Scientist: The target is a MaoC-like domain-containing protein from Bosea, with the sequence MVMTKPDTQRGLALADTVDGWRVPFVIGQELTAEIAFTPQSVRAFATLTNDTNPLHHDAAQAANTRFGGLIASGTQTTGLLLGSLANHIFPDNASLGLGCSFQLKKAVPADAIMTARWIVRTITPKPSLSGVIMTLDGGLLGETGVAFVEATATIAVMPHEALRRDRNRGAA

The starting design is a 69-residue minibinder: SEQKKKQRAEFLRLASILINEAKGLSFAEQMLILHKIFSLFDLFSEPGDSLFVEMIRTDKGWKWKIEVN

Where do they meet?

Colleague: The binder's first strand pairs with a target strand running from Leu98 to Leu104. Its second helix lies against the target's Gly74, Thr75 and Thr78 and a polar patch around Asp51 and His56, while the loop after that helix reaches target Arg66. Every structure and binding effect here is computed rather than measured.

Scientist: What does Ser39→Asp do in the binder's second helix?

Colleague: The modelled interaction stays about the same. Serine hydrogen-bonds to target Asp51, whereas aspartate bonds to target Asn53 and His56 and packs against Asn53. It also brings a negative charge close to Asp51, and binder Asp42 loses its bond to His56, so the effects may cancel. The starting design remains the incumbent, the best so far.

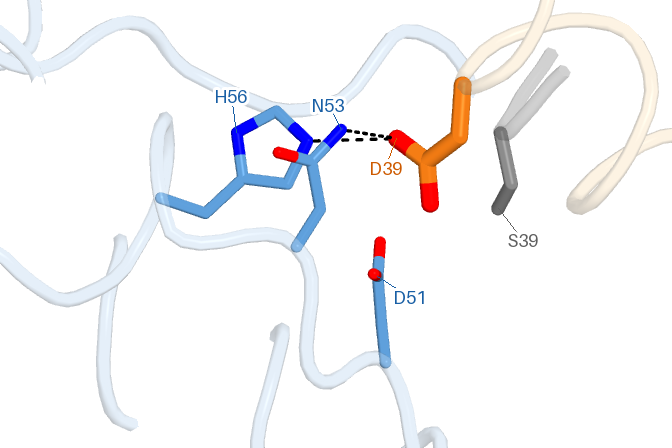
Ser39→Asp beside target Asp51, Asn53 and His56, with the old side chain gray, the new one orange and target residues blue. In every panel, a dashed line is a polar contact in that particular model; the text counts only contacts that most of the models share.

Scientist: What about Ser39→Asp together with Phe52→Leu, Ile56→Thr and Asn69→Gln?

Colleague: That is a predicted gain, and all four carry forward. Asp39 makes the same contacts as last round. Gln69, on the binder's second strand, hydrogen-bonds to target Gln103, which the shorter asparagine only grazes. Leu52 gives up phenylalanine's packing on target Ser101 and Gln103, and position 56 stays peripheral. The new bond may help, but no single mutation can take the credit.

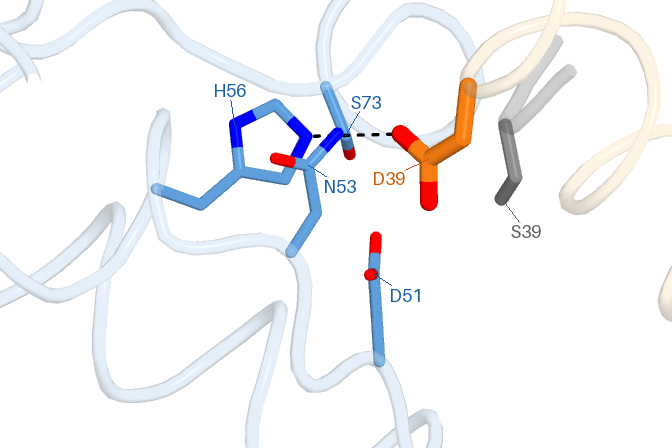
Ser39→Asp with target Asp51, Asn53, His56 and Ser73.

Scientist: Next come Asp49→Tyr, Ser50→His, Leu51→Val and Leu52→Asn, where the binder's loop enters its first strand.

Colleague: The modelled interaction gets weaker, with no reliable placement of the binder. In the incumbent, Ser50 bonds to target Gln103 and packs against Lys105, while Leu51 pairs its backbone with target Leu104 and packs on it. Binder positions 49 and 52 make only glancing contact. Disturbing the strand's start could explain the loss, though the culprit is unknown.

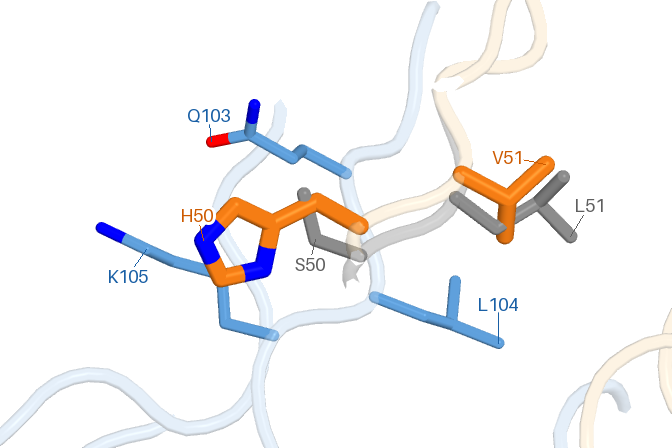
Ser50→His and Leu51→Val near target Gln103, Leu104 and Lys105.

Scientist: And Ser50→Trp alone?

Colleague: A large predicted loss follows, and the docking becomes uncertain. Tryptophan replaces the small hydroxyl that bonds to target Gln103 with a bulky ring system, which probably fits poorly beside Gln103 and Lys105. We keep serine.

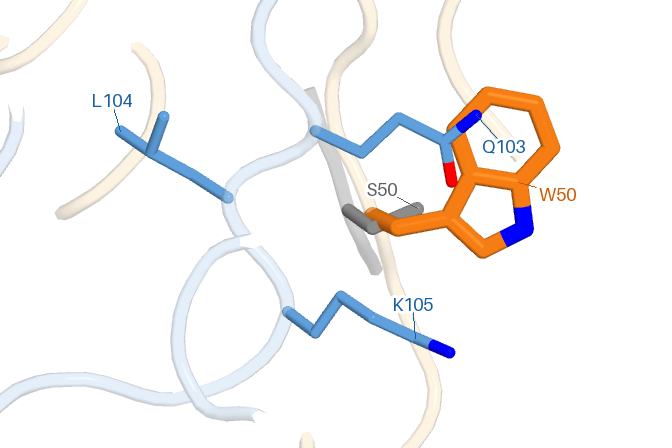
Ser50→Trp beside target Gln103, Leu104 and Lys105.

Scientist: How does the binder fare with Asp39→Glu, Asp42→Asn, Pro47→Gly and Leu51→Gln?

Colleague: Its modelled interaction gets much weaker, leaving no trustworthy arrangement to inspect. The set lengthens the side chain bonding to target Asn53 and His56, neutralizes the one resting on target Ile71, and puts a polar group against target Leu104. Glycine may also loosen the loop where proline packs on target Arg66. Any of these could contribute.

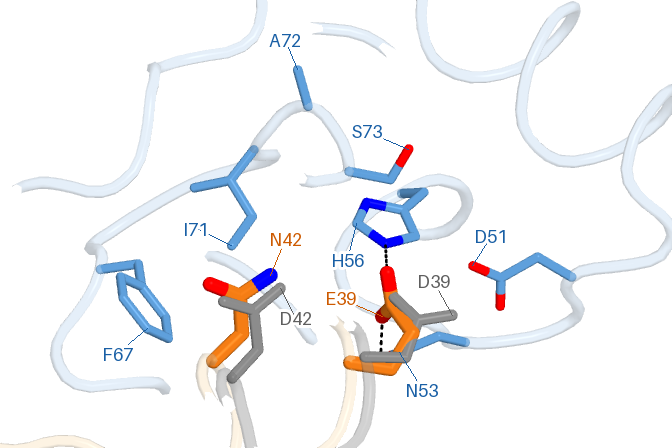
Asp39→Glu and Asp42→Asn near target Asp51, Asn53, His56 and Ile71.

Scientist: What happens with Glu46→Asp in the binder's loop?

Colleague: The prediction is essentially unchanged. Both side chains only brush target Arg66, so shortening this one while keeping its charge seems to matter little. The incumbent stays.

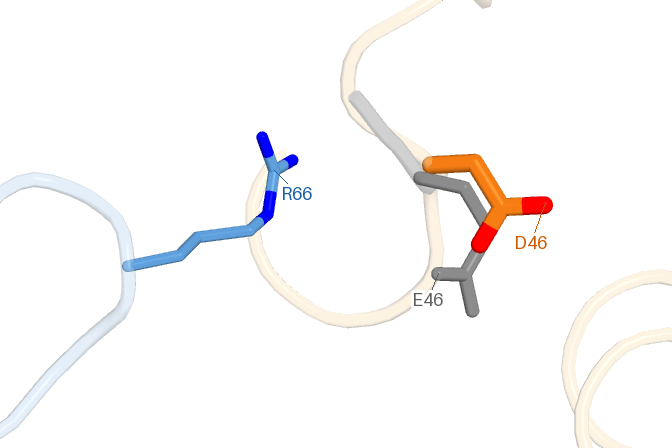
Glu46→Asp beside target Arg66.

Scientist: Take Phe38→Trp, Asp42→Ala, Ser45→Asn and Arg57→Asn together.

Colleague: They bring a large predicted loss, without a dependable binding position. The incumbent's Phe38 lies on target Gly74, Thr75 and Leu104, where a larger ring may not fit. Its Asp42 rests on target Ile71, Ser45 hydrogen-bonds to target Arg66, and Arg57 pairs with and packs on target Leu98. With so much of the interface altered, the blame cannot be divided.

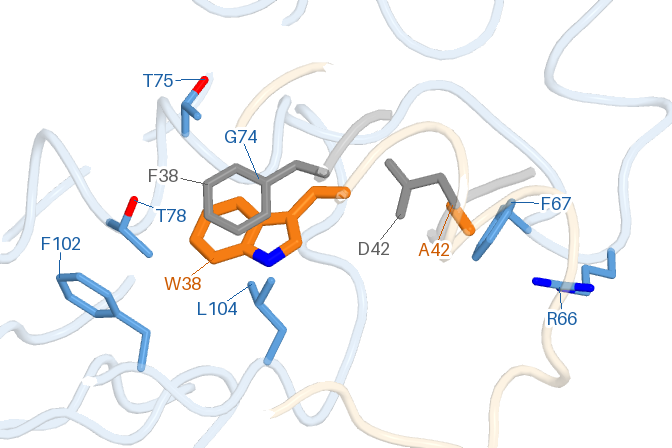
Phe38→Trp and Asp42→Ala with target Arg66, Phe67, Gly74, Thr75 and Leu104.

Scientist: What about His35→Asp, in the binder's second helix?

Colleague: The modelled interaction gets stronger, making this the new incumbent. Histidine packs on target Thr49, Asp51 and Thr75 and bonds to the latter two. Aspartate keeps the Thr75 bond and the packing on Asp51 and Thr75, while binder Leu32 takes over the contact with Thr49. The smaller side chain may let the helix settle better. Still, it trades a bond to Asp51 for a nearby like charge, so the contacts don't fully explain the gain.

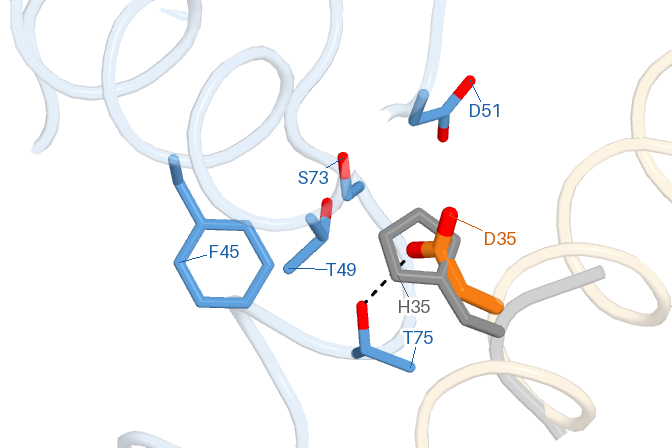
His35→Asp among target Thr49, Asp51, Ser73 and Thr75.

Scientist: And Leu32→Val, Asp49→Phe, Leu51→Glu and Leu52→Glu?

Colleague: The predicted loss is large, and the binder has no clear placement. Valine shortens the side chain touching target Thr49, and phenylalanine adds bulk at the interface's rim. The glutamates put charges where leucines pair with target Leu104 and pack on Gln103. That could destabilize the binder's strand, but this round cannot separate the causes.

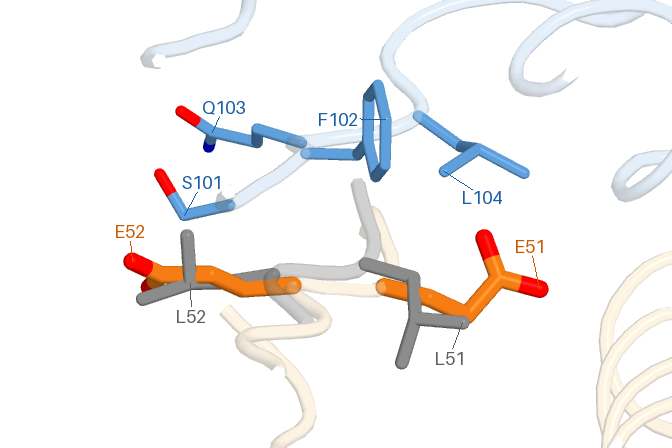
Leu51→Glu and Leu52→Glu opposite target Ser101, Phe102, Gln103 and Leu104.

Scientist: What does Gln7→Leu do, over in the binder's first helix?

Colleague: The modelled interaction gets much stronger, and Leu7 joins the incumbent. Neither side chain makes lasting contact with the target. Elsewhere, binder Asp42 and Leu43 gain packing on target Ile71 and Leu55, respectively, while binder Leu32 and Asp35 lose theirs on target Thr49 and Thr75. Leucine favors helices and may steady the fold or shift the second helix, but that is an inference.

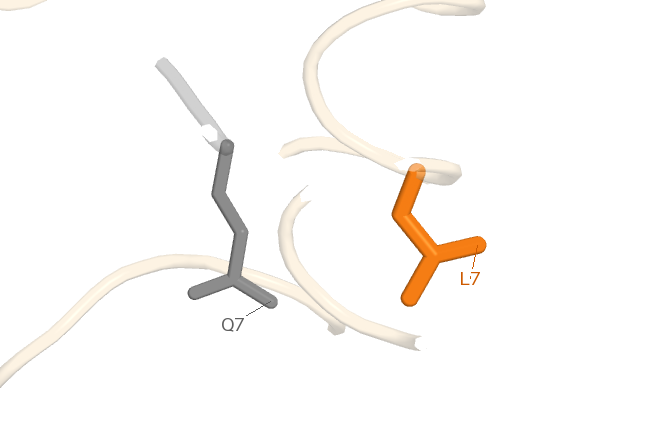
Gln7→Leu, with the old binder laid onto the new pose and no target residue close enough to draw.

Scientist: How about Phe41→Asn in the second helix?

Colleague: That produces a large predicted loss. Phenylalanine only grazes target Leu104, and asparagine has no steady target contact. Binder Leu43 comes off target Leu55, while binder Asp35 regains packing on Thr75. These shifts seem small for such a loss, so the ring may support the binder's own core. Phe41 stays.

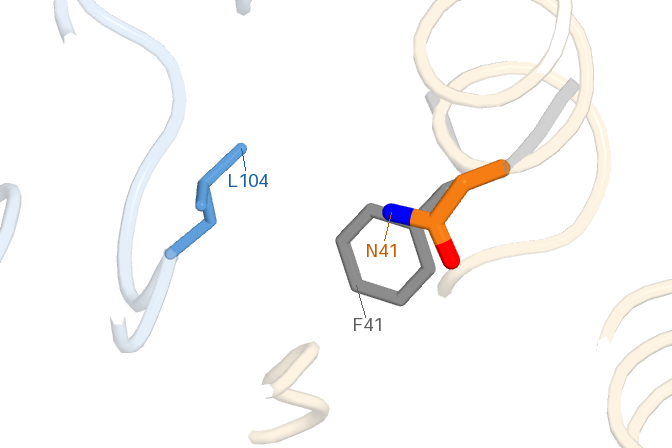
Phe41→Asn near target Leu104.

Scientist: What if Asp39→Ser restores the binder's original residue?

Colleague: The modelled interaction gets far weaker, and its geometry becomes uncertain. Reverting removes the carboxylate that bonds to target Asn53 and His56. The two residues perform about equally in the starting design, so aspartate's value apparently depends on the mutations adopted since. We keep it.

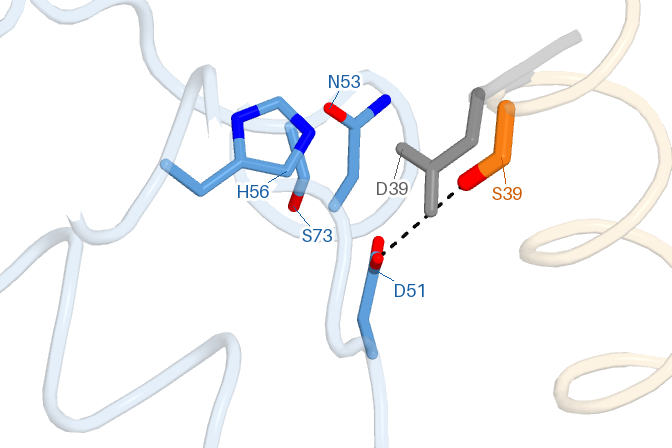
Asp39→Ser with target Asp51, Asn53, His56 and Ser73.

Scientist: And Leu43→Ile, further along that helix?

Colleague: There is no clear predicted change. Leucine packs on target Leu55, whereas isoleucine only skims Leu55 and Asn53. That close packing appears dispensable, at least with a similar hydrophobic replacement. The incumbent keeps leucine.

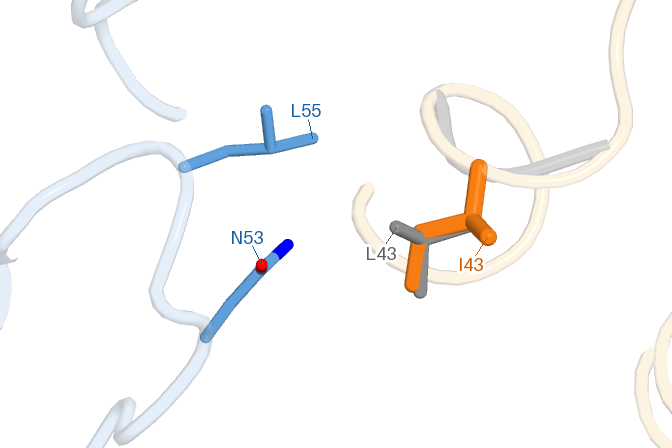
Leu43→Ile beside target Asn53 and Leu55.

Scientist: What comes of Leu51→Met in the binder's first strand?

Colleague: The modelled interaction holds level, so the incumbent stands. Both residues pair with target Leu104 through backbone hydrogen bonds, which another flexible hydrophobic side chain evidently leaves intact.

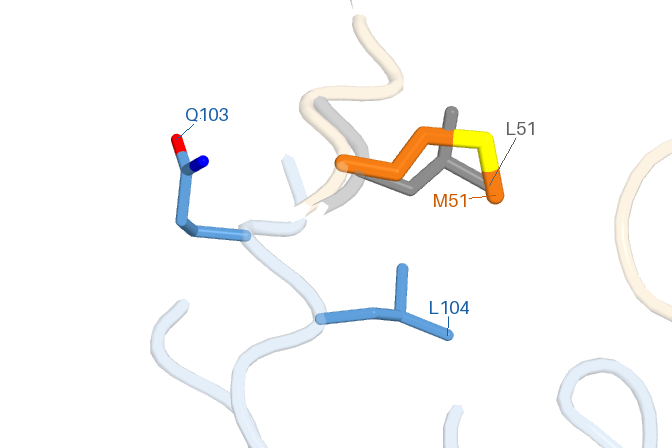
Leu51→Met opposite target Gln103 and Leu104.

Scientist: Consider Pro47→Ile, Asp49→Leu, Leu51→Val and Leu52→Ile.

Colleague: Together they give a large predicted loss, and no convincing complex emerges. The binder loses the proline resting on target Arg66 and a loop charge near target Lys105, while the strand facing target Ser101 to Leu104 gains side chains branched close to the backbone. Those usually suit strands, but here the combination may distort the loop and the strand's entry.

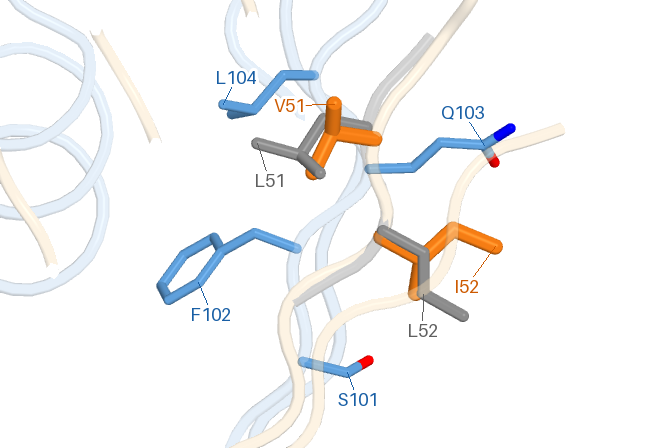
Leu51→Val and Leu52→Ile opposite target Ser101, Phe102, Gln103 and Leu104.

Scientist: Glu54→Arg reverses a charge on that strand. What follows?

Colleague: Predicted binding barely moves. Both long side chains pack on target Ser101, suggesting that the sign of the charge matters little here. Glutamate remains.

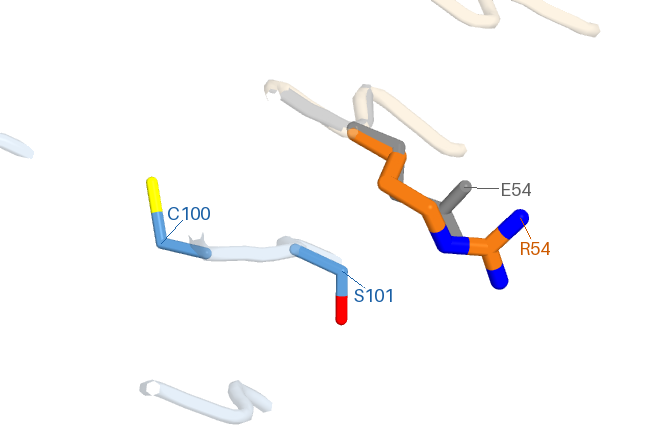
Glu54→Arg beside target Cys100 and Ser101.

Scientist: And Leu52→Met?

Colleague: The prediction shows neither a real gain nor a loss. Methionine packs on target Gln103, where leucine only brushes Ser101, Phe102 and Gln103. The closer contact seems to add little, and the incumbent is retained.

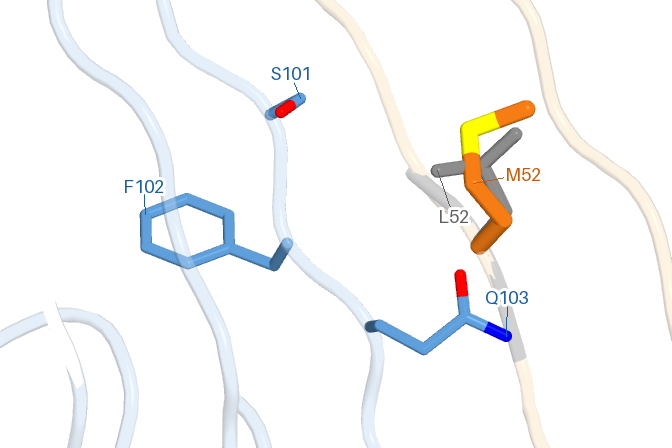
Leu52→Met opposite target Ser101, Phe102 and Gln103.

Scientist: Which design comes out best overall?

Colleague: The one carrying Gln7→Leu, His35→Asp, Ser39→Asp, Phe52→Leu, Ile56→Thr and Asn69→Gln. Its interface is confidently modelled, with a large predicted gain over the start. Its sequence is SEQKKKLRAEFLRLASILINEAKGLSFAEQMLILDKIFDLFDLFSEPGDSLLVEMTRTDKGWKWKIEVQ

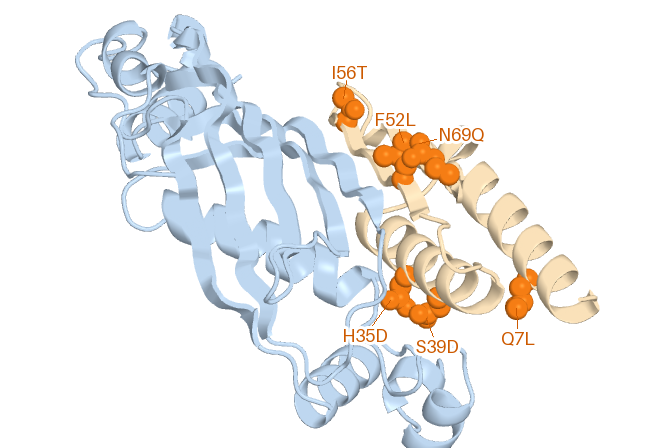
The final complex, with the target pale blue, the binder pale orange and side chains that differ from the start as orange spheres.

Scientist: So what does this target want from a binder?

Colleague: The predictions favor a strand and a helix working together. Binder positions 51, 53, 55 and 57 pair through their backbones with target Leu104, Phe102, Cys100 and Leu98, respectively. Leucine or methionine suits binder positions 51 and 52, and 54 accepts either glutamate or arginine. Small, polar Ser50 bonds to target Gln103, as does binder Gln69.

On the helix, the favored design lays Phe38 over target Gly74, Thr75 and Leu104. It has aspartate at 35 for target Thr75 and at 39 for target Asn53 and His56, despite the nearby charge of target Asp51. Leucine or isoleucine serves at 43, and the loop's Ser45 and Pro47 hold target Arg66. Hydrophobic Leu7 and Phe41 also matter, probably by supporting the binder's fold.

In this design, the predictions argue against tryptophan at 50, asparagine at 41 and a return to serine at 39. They also discourage remodelling several residues at once around the loop and the strand's start, where the individual mutations responsible remain unknown.